The target is a DUF4926 domain-containing protein from Bacillota (possibly just one domain of it).

Target sequence: MLKEYDVVRAKSDLNPLIPRGTKGAVMLILHENPNKYEVEFVDENGETLELLTVGDDDLELVEN

Starting nanobody, numbered sequentially along the chain: QVQLVESGGGLVQAGGSLRLSCAASGLTFSTYGLGWFRQAPGKEREFVAAISRVGATIYADSVKGRFTISRDNSKNTQYLQMNSLKPEDTAVYYCAALSSRGSSTGDYFDYWGQGTQVTVSS

Predicted starting complex, target first:
């Protein structure tokens, strides 16, 4: 289970703006069992691309 | 209830410009990513452009540098500025509201408009 402010990346293409590998941060845990998160995805400069509601299967935890 | 209505299509000569608009009712655009798709006769619908809730944009390679997507949340409207039009841009253009949920299954849009015809003559 992910925690608020965990650094993550998209496990697959999530929409046209968020291809596989896009990094983000968990902003809010919306639901448990099944887990749902609001994630802020960012570009290579750290600027926001989009906020999406995603589940565990959509995300990989990134080190930090 | 929810309606997305495109306007601004029409006939234009190659090299010309058009601006498409999409206004929504029953839906607050500010809470959605927005996009445009198009479908030419005998072809599958293809992605054109999308804009996130915060203004980040992405374009299909075929329109990059010629088309600009934008949004005006105060008017509940999105726009597609199409410049340097080519005959291959001829299609029905569809406005769409992007789901706030990520999906690996490929259907990322919750709502669609009826379409507006764009015809580019040589």
């Amino acid at each position: 289970m992910l925690k608020e402010y965990d650094v993550v990346r998209a496990k697959s293409d999530l929409n046209p703006l968020i291809p596989r590998g896009t990094k983000g941060a968990v902003m809010l845990i919306l639901h448990e069992n099944p887990n749902k998160y609001e994630v802020e995805f960012v570009d290579e400069n750290g600027e926001t691309l989009e906020l999406l509601t995603v589940g565990d299967d959509d995300l990989e935890l990134v080190e930090n | 209830q929810v309606q997305l209505v495109e306007s601004g299509g029409g006939l234009v000569q190659a090299g010309g410009s058009l601006r498409l608009s999409c206004a929504a009712s029953g839906l607050t655009f500010s809470t959605y990513g927005l996009g445009w798709f198009r479908q030419a006769p005998g072809k599958e619908r293809e992605f054109v452009a999308a804009i996130s809730r915060v203004g980040a944009t992405i374009y299909a390679d075929s329109v990059k540098g010629r088309f600009t997507i934008s949004r005006d949340n105060s008017k509940n409207t999105q726009y597609l500025q199409m410049n340097s039009l080519k005959p291959e841009d001829t299609a029905v253009y569809y406005c769409a509201a992007l789901s706030s949920r990520g999906s690996s299954t490929g259907d990322y849009f919750d709502y669609w408009g009826q379409g507006t015809q764009v015809t580019v003559s040589s």

All structures and binding effects here are computational predictions, not measurements.

The first design makes three swaps in the binder's CDR3: S100Q, R101Y and Y108W. The starting nanobody has no reliable pose, so the old residues have no contacts to describe. Predicted binding goes up, and all three carry forward as the current lead. Trp108 lies along the target's Asp13 to Pro16 loop and hydrogen bonds to the Leu14 backbone. Gln100 pairs backbone to backbone with target Thr53, while Tyr101 rests against that threonine. A broad indole plausibly suits the loop, but no single swap can take the credit.

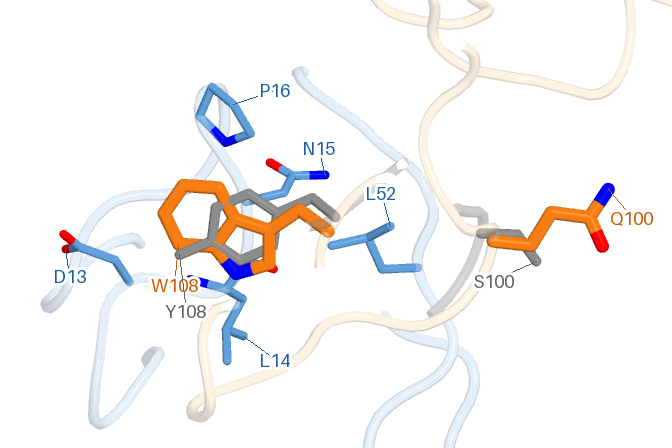
Y108W and S100Q with target Asp13 to Pro16 and Leu52; old side chains are gray, new ones orange and target residues blue. Each close-up shows one of several predicted models, with close polar atoms joined by dashes; the text follows the consensus of the predictions, so the two can differ.

L98M changes a CDR3 leucine that touches target Asn15 and Pro16. Relative to the current lead, the modelled interaction is stronger, so Met98 stays. It contacts Pro16 and Leu17, and its flexible, unbranched chain may fit this nonpolar patch better. CDR2 adjusts too: binder Ala50 moves from target Leu17 to Pro16, and binder Arg53 trades a salt bridge with target Glu50 for contact with Leu51.

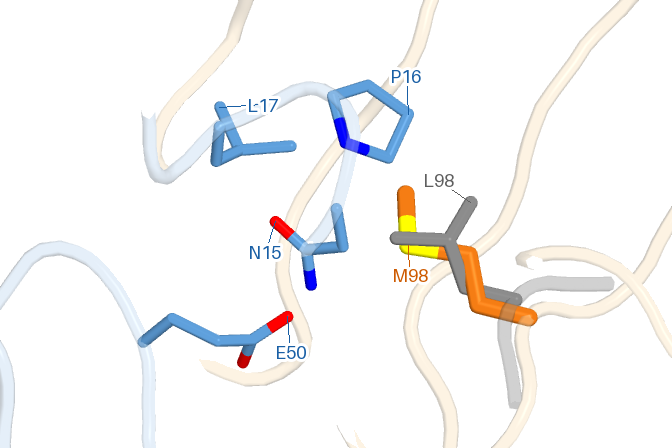
L98M with target Asn15, Pro16, Leu17 and Glu50.

Next come S52R and Y101F. Ser52, in CDR2, sits against target Leu17 and Glu50 and hydrogen bonds to the Leu49 backbone, while Tyr101 leans on target Thr53. Predicted binding is badly impaired, and no dependable pose remains. Arginine may be too large for the serine's spot, though the lost tyrosine hydroxyl could also contribute.

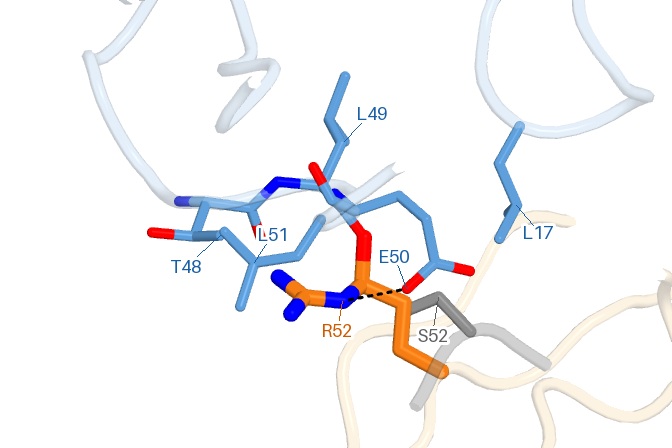
S52R with target Leu17 and Thr48 to Leu51.

G102Y, S104Q and F109V all fall in CDR3. Gly102 makes a backbone hydrogen bond with target Thr53, Ser104 grazes target Ser12 to Leu14 and Asp58, and Phe109 contacts target Pro16. The variant's expected grip is far looser, and the model cannot place it confidently. Crowding at 102 or 104 and losing the ring beside Pro16 are all possible causes.

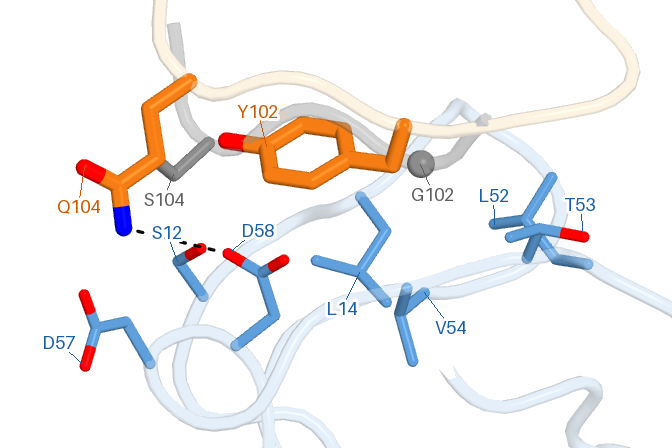
G102Y and S104Q with target Ser12, Leu14, Leu52 to Val54, Asp57 and Asp58.

Y101K, on its own, replaces the CDR3 ring resting on target Thr53. The binder is predicted to hold the target less firmly. Lysine still reaches Thr53, so the contacts alone don't explain the drop. A flat ring may cover that strand better than a mobile, charged chain.

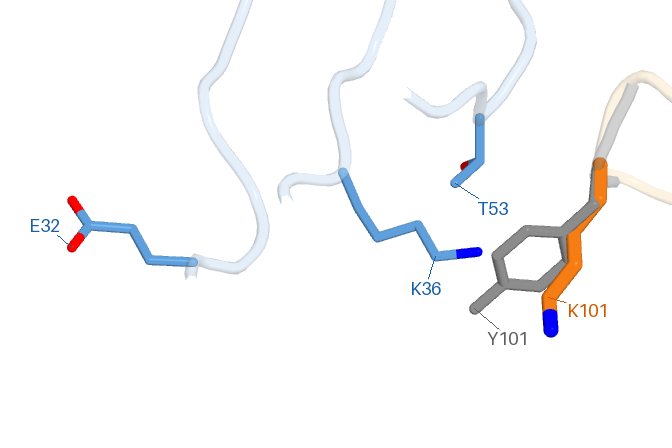
Y101K with target Glu32, Lys36 and Thr53.

Another CDR3 design combines Y101F, S103N and F109L. Tyr101 and Phe109 touch target Thr53 and Pro16 respectively, and Ser103 bonds backbone to backbone with target Leu14. Computed binding goes down. Phe101 and Asn103 keep their contacts, but Leu109 has no steady partner, and binder Ala50 and Ile58 also leave Pro16. Ala50 returns to target Leu17, and binder Arg53 shifts from Leu51 to Glu50, adding a hydrogen bond. I suspect the thinner coverage of Pro16, although no swap is isolated.

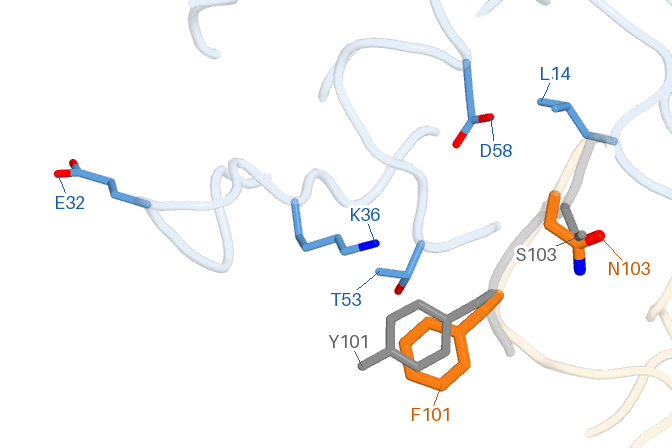
Y101F and S103N with target Leu14, Glu32, Lys36, Thr53 and Asp58.

S52R now appears with F109N, changing the CDR2 serine bonded to target Leu49 and the CDR3 ring on target Pro16. The modelled interaction is much weaker than the current lead's, with no trustworthy pose. Either bulk at 52 or a polar amide beside the proline could be responsible.

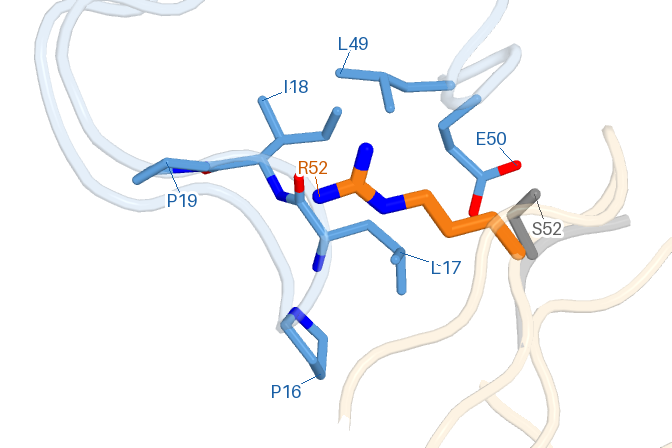
S52R, with the variant laid onto the earlier design's pose, beside target Pro16 to Pro19, Leu49 and Glu50.

Q100L swaps a CDR3 residue whose link to target Thr53 runs through the main chain. Predicted binding is roughly preserved, and the current lead keeps Gln100. Leucine makes the same backbone hydrogen bond, which suggests the glutamine's amide adds little.

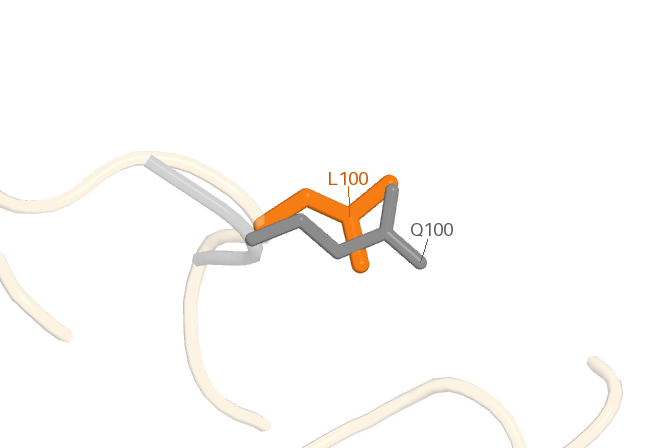
Q100L, with no target residue close enough to draw.

T31L and L34M move to CDR1, where neither original residue has a steady contact with the target. This variant's computed grip is tighter, and both swaps join the current lead. Neither Leu31 nor Met34 contacts the target steadily either, so the interface doesn't explain the gain. They might help support the binding loops, but that is a guess.

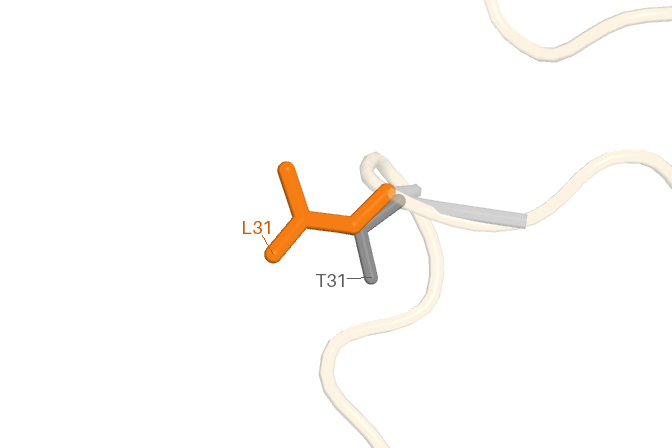
T31L, with no target residue close enough to draw.

The next design is A56D, Q100E and S103A. Ala56 in CDR2 touches target Leu49, while Gln100 and Ser103 in CDR3 make backbone bonds to target Thr53 and Leu14. The binder is expected to hold on far less firmly, and its pose becomes uncertain. The target is already acidic, so two extra carboxylates may be repelled, and Asp56 would put a charge against a leucine. S103A can't be ruled out, though.

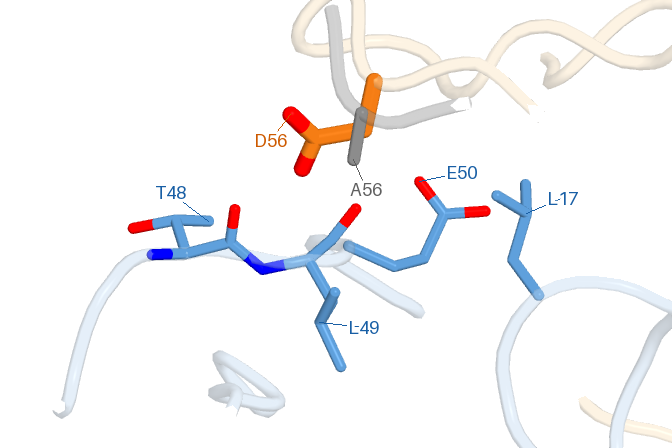
A56D with target Leu17, Thr48, Leu49 and Glu50.

R53Y and G102F replace the CDR2 arginine on target Leu51 and the CDR3 glycine bonded to target Thr53. Predicted binding falls sharply. Tyr53 touches target Glu50 and Leu51, and Phe102 keeps the backbone bond while reaching target Leu14, Leu52 and Asp58. However, binder Ala50 loses Pro16, and binder Ser52 loses its side-on contact with Leu17 and Glu50. The new rings may be levering CDR2 out of place, so added contacts need not mean a better fit.

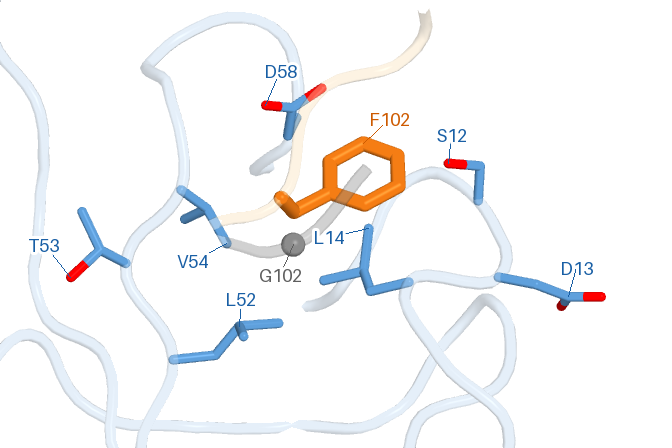
G102F with target Ser12 to Leu14, Leu52 to Val54 and Asp58.

Q100S and W108F alter the CDR3 residue paired with target Thr53 and the tryptophan covering target Asp13 to Pro16. Against the current lead, the computed interaction is much weaker. Ser100 keeps the backbone bond, Phe108 still lies on the loop, and binder Met98 picks up target Asn15, but the hydrogen bond from 108 to target Leu14 is gone. Phenylalanine is smaller and has no ring NH to donate, making it the likelier cause, though Q100S may contribute.

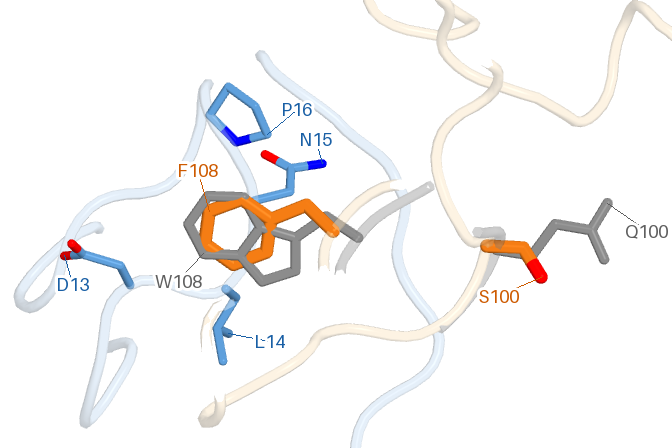
W108F and Q100S with target Asp13 to Pro16.

T57F and Q100Y change a CDR2 threonine that just brushes target Leu17 and the glutamine backbone-bonded to target Thr53. Modelled binding is impaired. Phe57 still only brushes Leu17, Tyr100 keeps the same bond, and binder Ser52 loses contact with target Glu50. The rings seem to add bulk without finding anything new to hold.

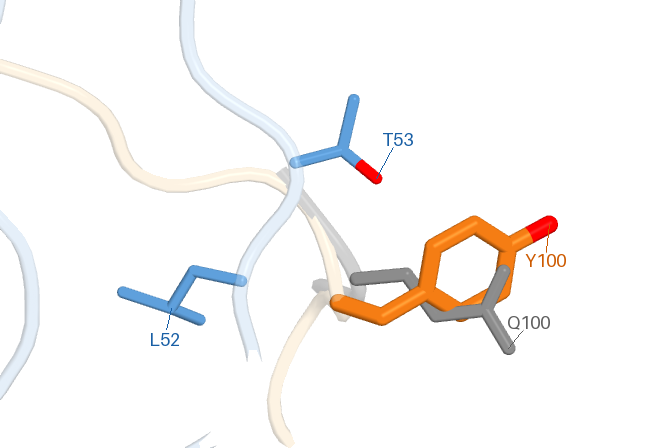
Q100Y with target Leu52 and Thr53.

Q100L comes up again, now alongside the CDR1 swaps, with Gln100 still paired to target Thr53. The predicted grip is about as tight as before, and the current lead is unchanged. The backbone bond survives, again suggesting that it matters more than the choice between these two side chains.

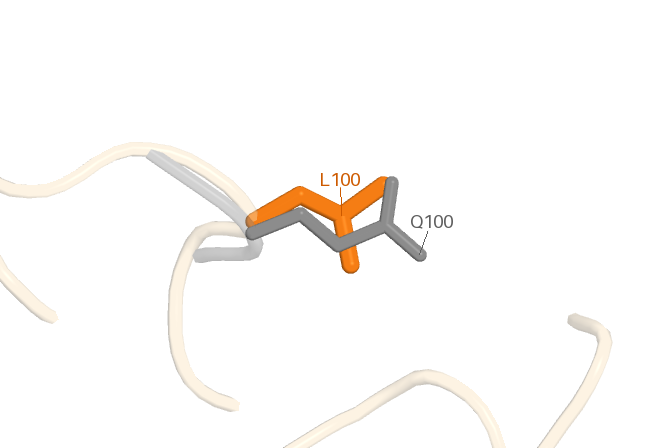
Q100L, with no target residue near enough to be shown.

Y101T and G102W change neighbouring CDR3 residues that both engage target Thr53, one by its ring and one by its backbone. The binder is computed to hold the target much less firmly. Both Thr53 contacts persist, and Trp102 adds target Leu14, Leu52 and Asp58, including a hydrogen bond to the Leu14 backbone. Yet binder Ala50 and Met98 lose Pro16, and binder Ser52 loses Leu17. As with Phe102, a large ring may wedge the partners apart, although losing Tyr101 could also cost something.

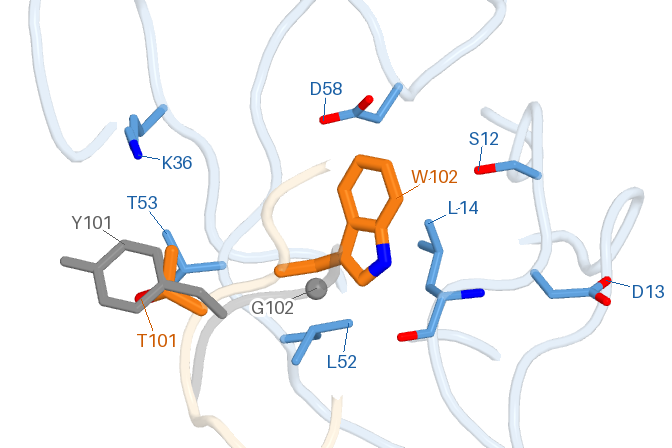
G102W and Y101T with target Ser12 to Leu14, Lys36, Leu52, Thr53 and Asp58.

S52M, G102S and S104G replace the CDR2 serine bonded to target Leu49, the CDR3 glycine bonded to target Thr53, and the CDR3 serine skimming target Ser12 to Leu14 and Asp58. Expected binding drops steeply, leaving no reliable pose. Methionine may crowd position 52, and even serine may disturb the backbone shape at 102, but the effects can't be separated.

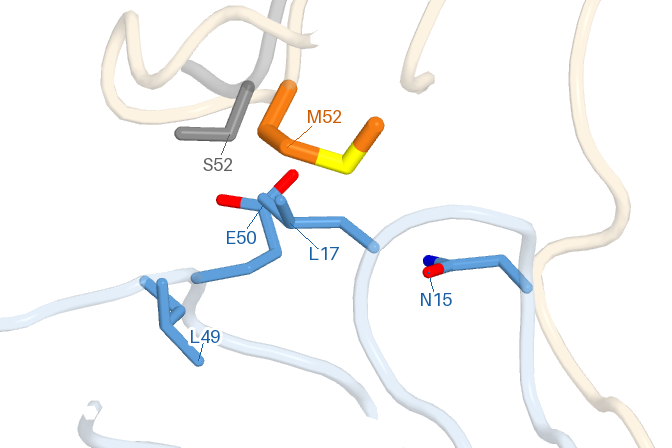
S52M with target Asn15, Leu17, Leu49 and Glu50.

A50P and S52A both sit in CDR2, where Ala50 touches target Pro16 and Ser52 meets target Leu17, Leu49 and Glu50. The predicted interaction is far weaker than the current lead's. Pro50 contacts Pro16 and Leu17, but Ala52 only grazes the serine's partners and loses the Leu49 hydrogen bond. Binder Arg53, Val54 and Ile58 also let go of target Leu51, Thr48 and Pro16 respectively. The missing hydroxyl, a backbone distorted by proline, or both may unseat the loop.

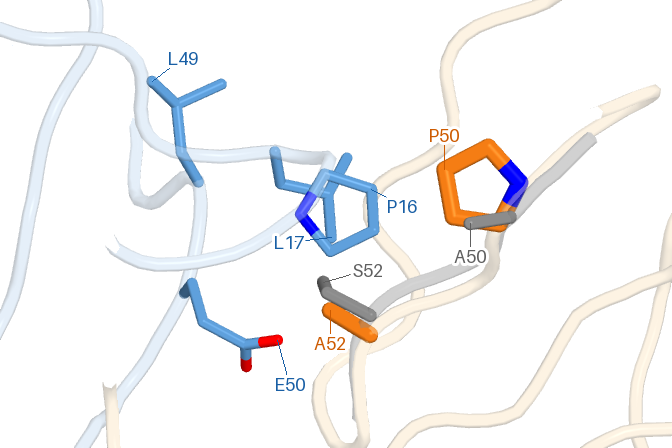
S52A and A50P with target Pro16, Leu17, Leu49 and Glu50.

The best design overall carries T31L, L34M, L98M, S100Q, R101Y and Y108W. It is predicted to bind far better than the start, with moderate confidence in its interface.

Final sequence: QVQLVESGGGLVQAGGSLRLSCAASGLTFSLYGMGWFRQAPGKEREFVAAISRVGATIYADSVKGRFTISRDNSKNTQYLQMNSLKPEDTAVYYCAAMSQYGSSTGDWFDYWGQGTQVTVSS

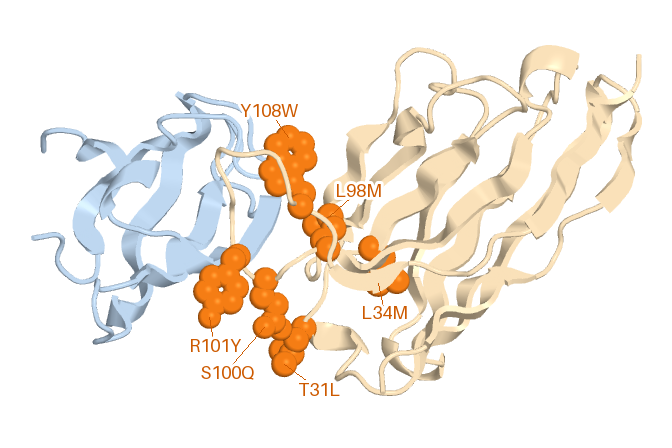
The final complex, with the target pale blue, the binder pale orange and side chains that differ from the start as orange spheres.

The predictions favor a binder that surrounds target Pro16 and Leu17 with nonpolar side chains, here framework Phe47 together with Ala50, Ile58, Met98 and Phe109. They favor tryptophan at binder 108, covering the target loop and donating a hydrogen bond to Leu14, whose backbone also pairs with binder Ser103. Along the target's Thr48 to Thr53 stretch, they favor a small hydroxyl at binder 52, flanked by Arg53, Val54 and Ala56, plus backbone pairing from 100 and 102. Glutamine or leucine serves at 100, with tyrosine preferred over lysine at 101 and glycine at 102. Leu31 and Met34 help as a pair, for unclear reasons.

Avoid replacing binder Ser52, Gly102, Trp108 or Phe109, and be wary of added negative charge. Every design that made such a change has worse predicted binding, though each carried other swaps too. Above all, the predictions disfavor extra bulk that gains local contacts while loosening the hold on target Pro16 and Leu17.